Fitting a minibinder to Lsr2

A tyrosine sits on a beta strand of the actinomycete protein Lsr2, amid a patch of leucines and phenylalanines fringed by acidic residues. A 76-residue minibinder lays two helices across this site. All structures and binding effects here come from computer prediction, with nothing measured in a lab.

The target: MAQKVTVSLVDDLDGGQADETVDFALDGVSYQIDLSNENATELREALSSFLSSARRAGGRKKPGPKAGSSRSTSGPTSADREQNQAIREWARKRGLKVSDRGRIPADIVDQYHKAH

The starting binder: QNFFGLSAAAARRRRAFYFLMRVIRRASEKSYERRLRRLRESGRASPSAIRRLERENRRNLARALLKIYRAYLAAQ

Here is the predicted structure of the unmutated complex.
């Protein structure tokens, strides 16, 4: 009996069938995510929402040779605050030391993701 | 400033990584809402089925975030 190998893309968000690989780079780091058409649309819409907020905040900066080059919207959104609270609650149930404010340590974020 | 801080390039990569985490979580949330709605419309949305979908969503999101984190780490 000959072995048959079939390769299919698995959607990275829901485990279903992926239709495309979204390939992009941010500040010199390359990323790839395999997604169904529906999930690729959601990813692009989420990205557009954050970029729209960044553009609005940067548009009032004083003019310079390169407009907008110094502006960054790096603070957490309300969605990020909710997710960060969930990570903190999970960490506290596990007995991990985590602050009530500020950035969550990367090792705690790693532990959270490994447990899920 | 390696003793107490990140280089400017490293700081940009870290901010972009956190930004990407937010984007991925948002997309996962929308995908989950869509899948939950379809489960309810199927007539099979028992409490146990919903809990199972939630567990699957959490596991898949964690795997996706880890994939992104590994790409970020490999570029450091």
């Amino acid at each position: 009996m000959a072995q048959k190998v079939t390769v299919s893309l698995v959607d990275d968000l829901d485990g279903g069938q992926a239709d495309e690989t979204v390939d992009f780079a941010l500040d010199g780091v390359s990323y790839q995510i395999d997604l169904s058409n529906e999930n690729a649309t959601e990813l692009r819409e989420a990205l557009s929402s954050f970029l729209s907020s960044a553009r609005r905040a940067g548009g009032r900066k004083k003019p310079g040779p390169k407009a907008g080059s110094s502006r960054s919207t790096s603070g957490p959104t309300s969605a990020d605050r909710e997710q960060n609270q969930a990570i903190r609650e999970w960490a506290r149930k596990r007995g991990l030391k985590v602050s009530d404010r500020g950035r969550i340590p990367a090792d705690i974020v790693d532990q959270y993701h490994k447990a899920h | 400033q390696n003793f107490f801080g990140l280089s400017a390039a490293a700081a940009r990569r870290r901010r972009a990584f956190y930004f990407l985490m937010r984007v991925i979580r948002r997309a996962s949330e929308k995908s989950y809402e869509r899948r939950l709605r379809r489960l309810r419309e199927s007539g099979r949305a028992s409490p146990s089925a919903i809990r199972r979908l939630e567990r699957e969503n959490r596991r898949n999101l964690a795997r996706a975030l880890l994939k992104i984190y590994r790409a970020y780490l490999a570029a450091q």

Each mutant builds on the best design so far and is compared with it. Changes always refer to the binder.

Which binds more strongly, S28L/R34N or the starting design? They look equivalent in the prediction. Leu28 reaches the target's Tyr31, while Asn34 gives up the arginine's salt bridges to Glu38 and Glu42 and its hydrogen bond to Asn39. The binder docks differently, so a gain may be masking a loss.

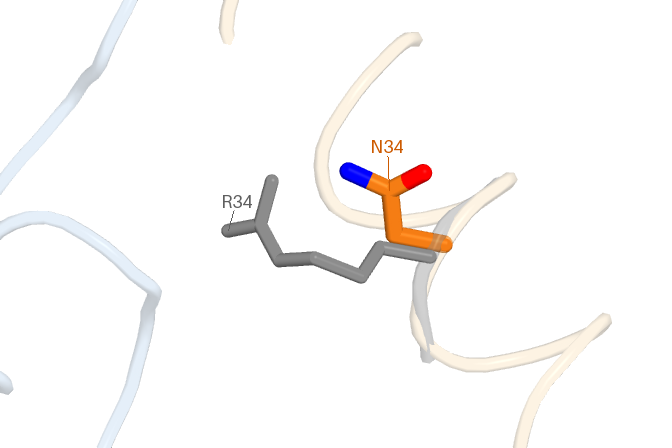
R34N, with no target residue near enough to draw; close-ups show old side chains in gray, new ones in orange and target residues in blue. Each close-up shows one of several predicted models, with close polar atoms joined by dashes; some don't hold up in repeat predictions, and the text doesn't count them.

Would V23L/R59Q tighten or loosen the binder's grip? The model predicts a much looser one. Val23 nestles among the target's Leu43, Ala46, Leu47 and Phe50; leucine loses Phe50, and the binder's Arg22 loses its salt bridge to Asp80. The longer side chain may fit poorly, though Gln59 also drops a faint contact with the target's His116.

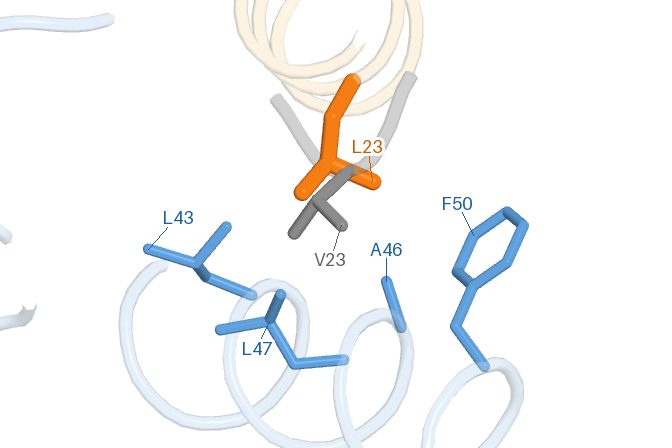
V23L beside the target's Leu43, Ala46, Leu47 and Phe50.

Is R14E/A16F neutral? No, it is predicted to be very detrimental. Binder position 14 has no steady contact either way. Phe16 reaches the target's Phe24 and Tyr31, but the binder's Leu20 loses Leu26 and Phe19 loses Leu47. The ring may crowd its neighbors, or the charge reversal may contribute.

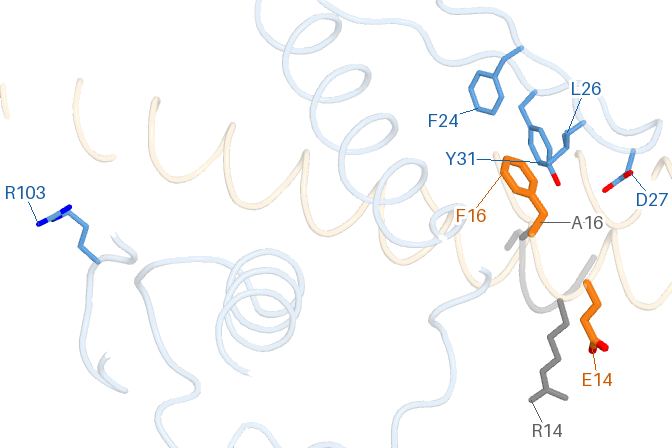
R14E/A16F with the target's Phe24, Leu26, Asp27, Tyr31 and Arg103.

What does S31V do to target engagement? It probably strengthens it, by the prediction. Serine hydrogen-bonds to the target's Asn39, whereas valine rests against both Asn39 and Leu13. The added nonpolar contact seems to outweigh that bond and the Arg22 salt bridge to Asp80, lost as the binder shifts. S31V is carried forward.

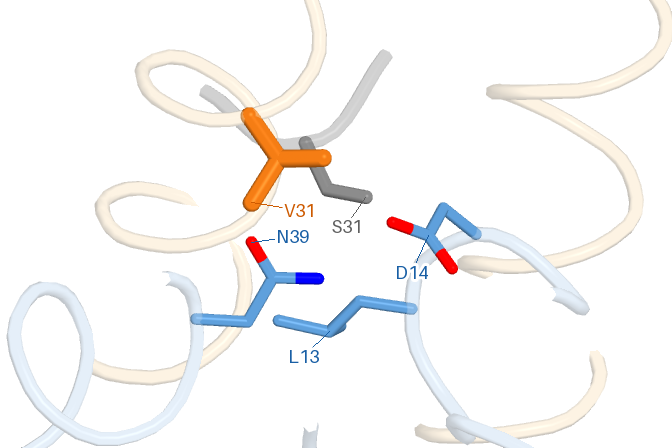
S31V with the target's Leu13, Asp14 and Asn39.

Would A16E/A75E count as affinity maturation? No, predicted affinity erodes. Glu16 touches the target's Leu26 but brings its negative charge close to Asp27, a likely source of repulsion. Glu75 keeps alanine's contact with the target's Val29, though its share of the loss is unknown.

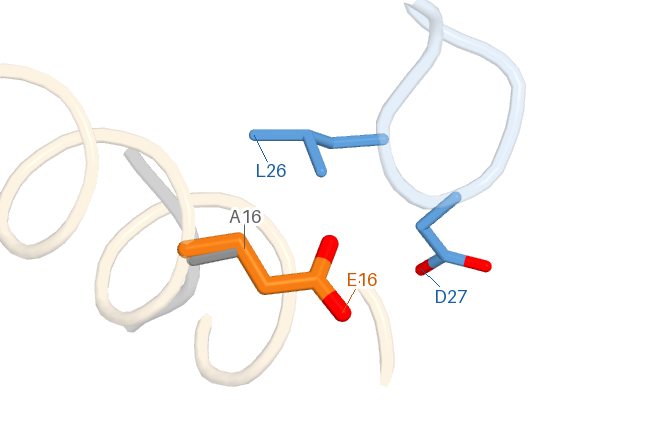
A16E near the target's Leu26 and Asp27.

Quick check on Y69V: gain, loss or wash? A predicted wash. In the best design so far, Tyr69 has no steady hold on the target, and valine finds none either.

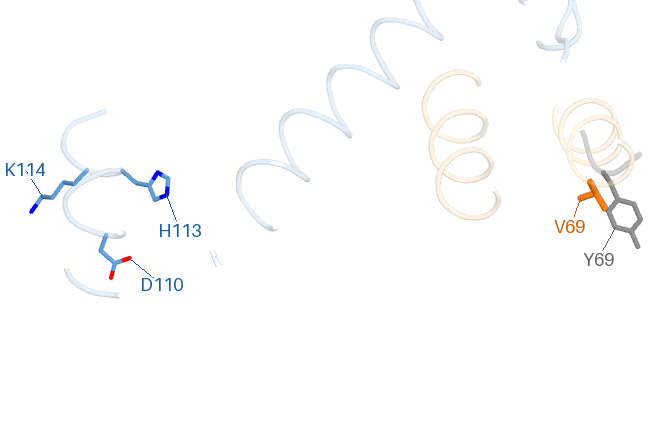
Y69V with the target's Asp110, His113 and Lys114.

How does V31L/L65M rank against the best design so far? It is predicted to bind far more weakly. Val31 had touched the target's Leu13 and Asn39, while Leu65 had no steady partner. Leucine's shape at 31 is the natural suspect, but the model cannot place this mutant reliably, so no contacts support that guess.

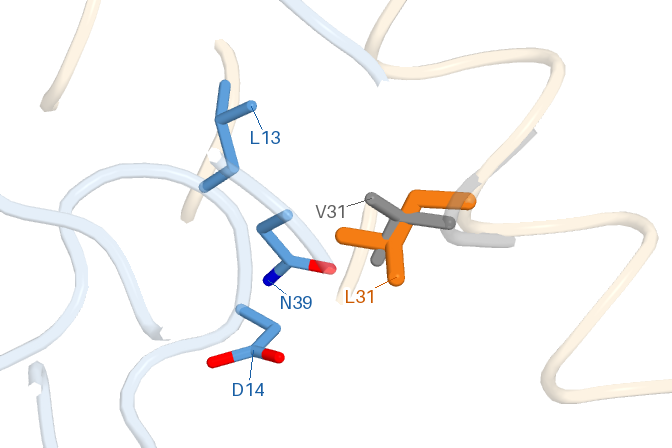
V31L with the target's Leu13, Asp14 and Asn39.

Might R12G/V31I help or hurt? Neither, computationally. Binder position 12 only grazes the target's Asp27, before and after. Ile31 keeps Leu13 and Asn39 and adds Glu42, which the binder's Lys30 lets go. Isoleucine branches next to the backbone just as valine does, which may explain why it is tolerated.

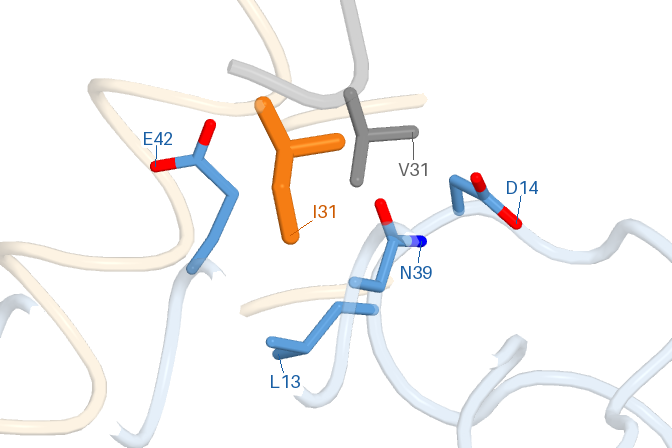
V31I with the target's Leu13, Asp14, Asn39 and Glu42.

Is A75S a neutral change? Yes, according to the model. Serine is nearly as small as alanine and keeps the contact with the target's Val29.

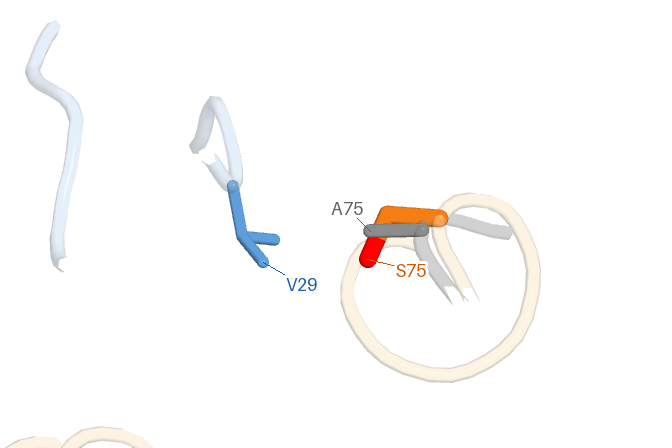
A75S next to the target's Val29.

What should Y18F/R58P do to engagement? Probably nothing, the prediction suggests. Neither position holds the target steadily, before or after. Proline usually strains a helix, yet here the binder shifts with no evident cost.

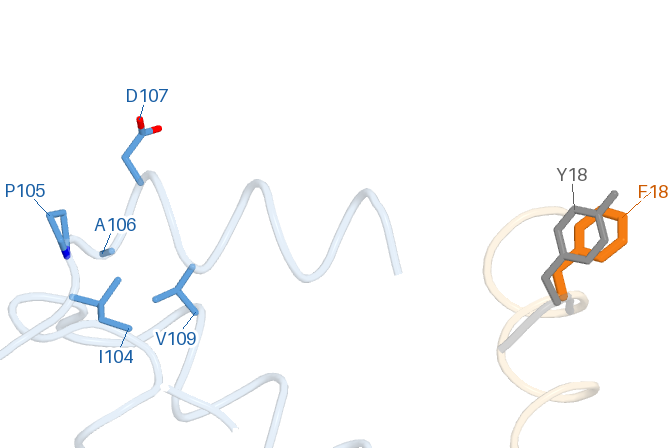
Y18F with the target's Ile104, Pro105, Ala106, Asp107 and Val109.

Does R22Q mature affinity? No, computed affinity stays flat. Arg22 has already lost its salt bridge to the target's Asp80 and merely brushes Phe50, which glutamine does too.

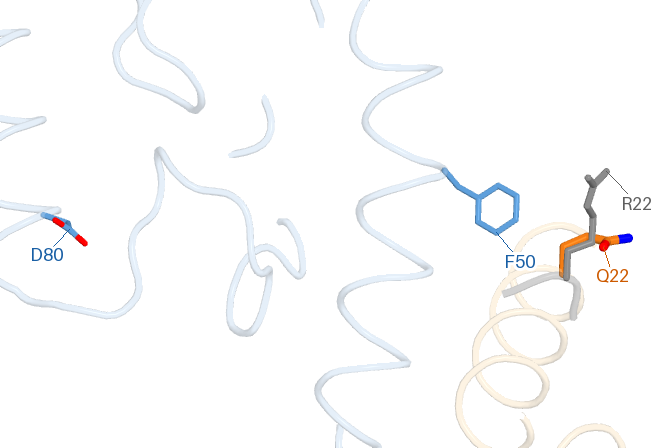
R22Q with the target's Phe50 and Asp80.

And A27V/I68M: gain, loss or wash? A predicted gain. Ala27 touches the target's Leu43, and valine extends that to Leu13 and Glu42, plausibly filling spare room. Met68 keeps isoleucine's contact with the target's Tyr31. As the binder shifts, its Phe17 also meets Tyr31 and Ala16 meets Leu26, although Asn60 loses a hydrogen bond to the Asp14 backbone. Neither change is tested alone, so they share the credit, and both join S31V.

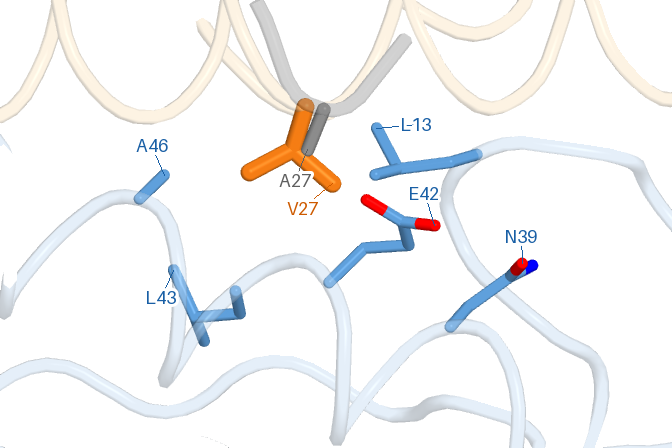
A27V among the target's Leu13, Asn39, Glu42, Leu43 and Ala46.

Which binds more strongly, F17H or the best design so far? The model puts them level. Phenylalanine leans on the target's Tyr31, while histidine hydrogen-bonds to it. Tyrosine offers both a ring and a hydroxyl, so it may accept either partner.

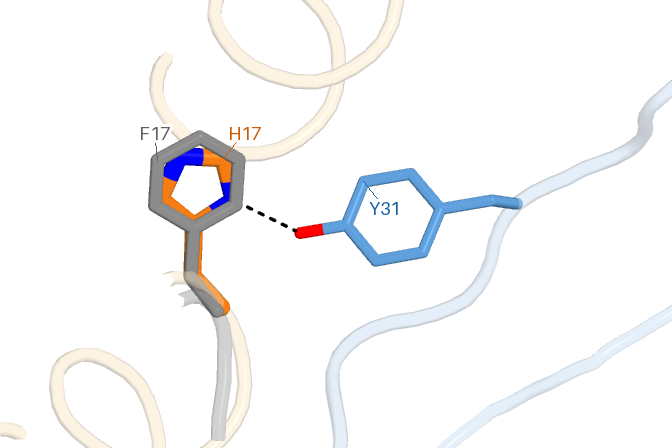
F17H beside the target's Tyr31.

Would R34T/Y72R give a stronger binder or a weaker one? A far weaker one, as modelled. Threonine forfeits Arg34's links to the target's Glu38, Glu42 and Asn39, Arg72 loses tyrosine's light touch on Val29 and Tyr31, and the binder docks differently. The missing salt bridges are a tempting explanation, but S28L/R34N lost them without an overall penalty, so the second change or the surrounding sequence may matter.

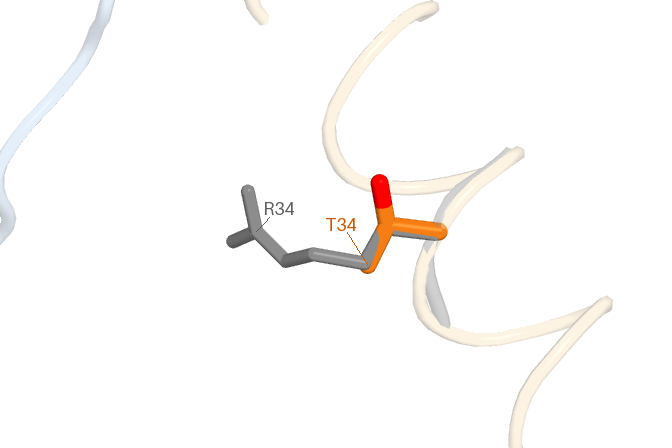
R34T, with no target residue near enough to draw.

Is F19Y neutral for binding? Yes, it is expected to be. Phe19 spans the target's Leu26 and Phe50. Tyrosine keeps only Phe50, and the binder shifts without apparent harm.

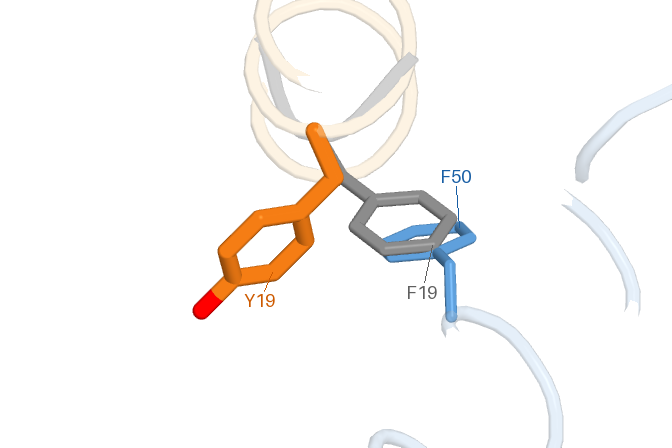
F19Y next to the target's Phe50.

How would V23Y/V31I affect engagement? The forecast is weaker engagement. Tyr23 keeps the target's Ala46 and Phe50 but loses Leu47, and the binder's Ala16 and Phe19 come away from Leu26. Ile31 adds Leu13 and Asp14 to valine's contact with Asn39. Since isoleucine was tolerated earlier, the bulky tyrosine is the likelier cause.

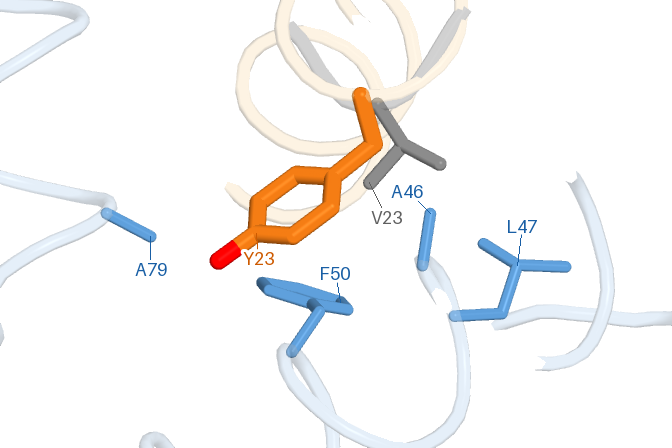
V23Y with the target's Ala46, Leu47, Phe50 and Ala79.

Is F19S an affinity-maturing change? No, predicted affinity holds steady. Like tyrosine, serine keeps the target's Phe50 and loses Leu26. With such different sizes accepted, the ring at binder position 19 appears dispensable.

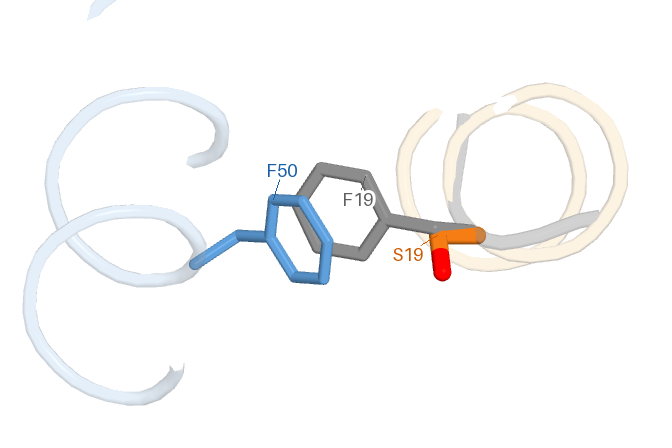
F19S next to the target's Phe50.

The best design overall carries A27V/S31V/I68M. It is predicted to bind far better than the start, with a confidently modelled interface.

Its sequence: QNFFGLSAAAARRRRAFYFLMRVIRRVSEKVYERRLRRLRESGRASPSAIRRLERENRRNLARALLKMYRAYLAAQ

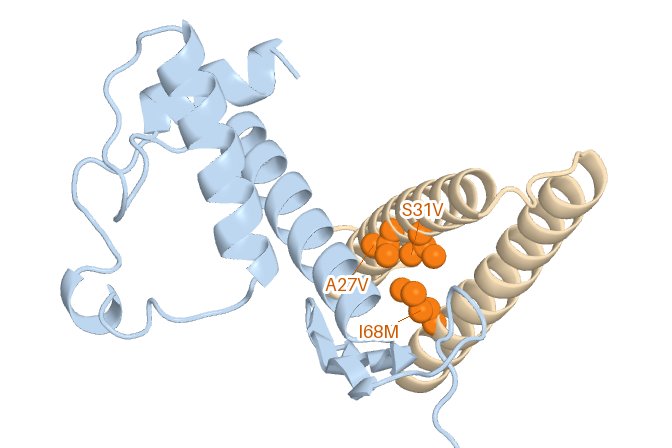
The final complex, with the target pale blue, the binder pale orange and the changed side chains as orange spheres.

For this target, the predictions favor compact nonpolar side chains along the binder's first helix: Val23 against Ala46, Leu47 and Phe50, Val27 against Leu13 and Leu43, and valine or isoleucine at 31 against Asn39. The clearest evidence is for Val31, the only gain from a single change. The binder's Leu20, never varied, covers Phe24, Leu26 and Tyr31, and that target tyrosine is also flanked by the binder's Phe17, Met68 and Ala71.

Around this core, the favored design meets the target's acids with positive charge: Arg34 pairs with Glu38 and Glu42, Arg38 with Glu38, and Lys67 with Asp12 and Asp34. None of these is tested alone. Binder positions 17, 19, 22, 69 and 75 each accept at least one substitution.

The predictions argue against larger side chains at binder position 23, bulk or negative charge at 16, leucine at 31, and the combination R34T/Y72R. Each warning comes from a double mutant, so blame on any one residue remains an inference.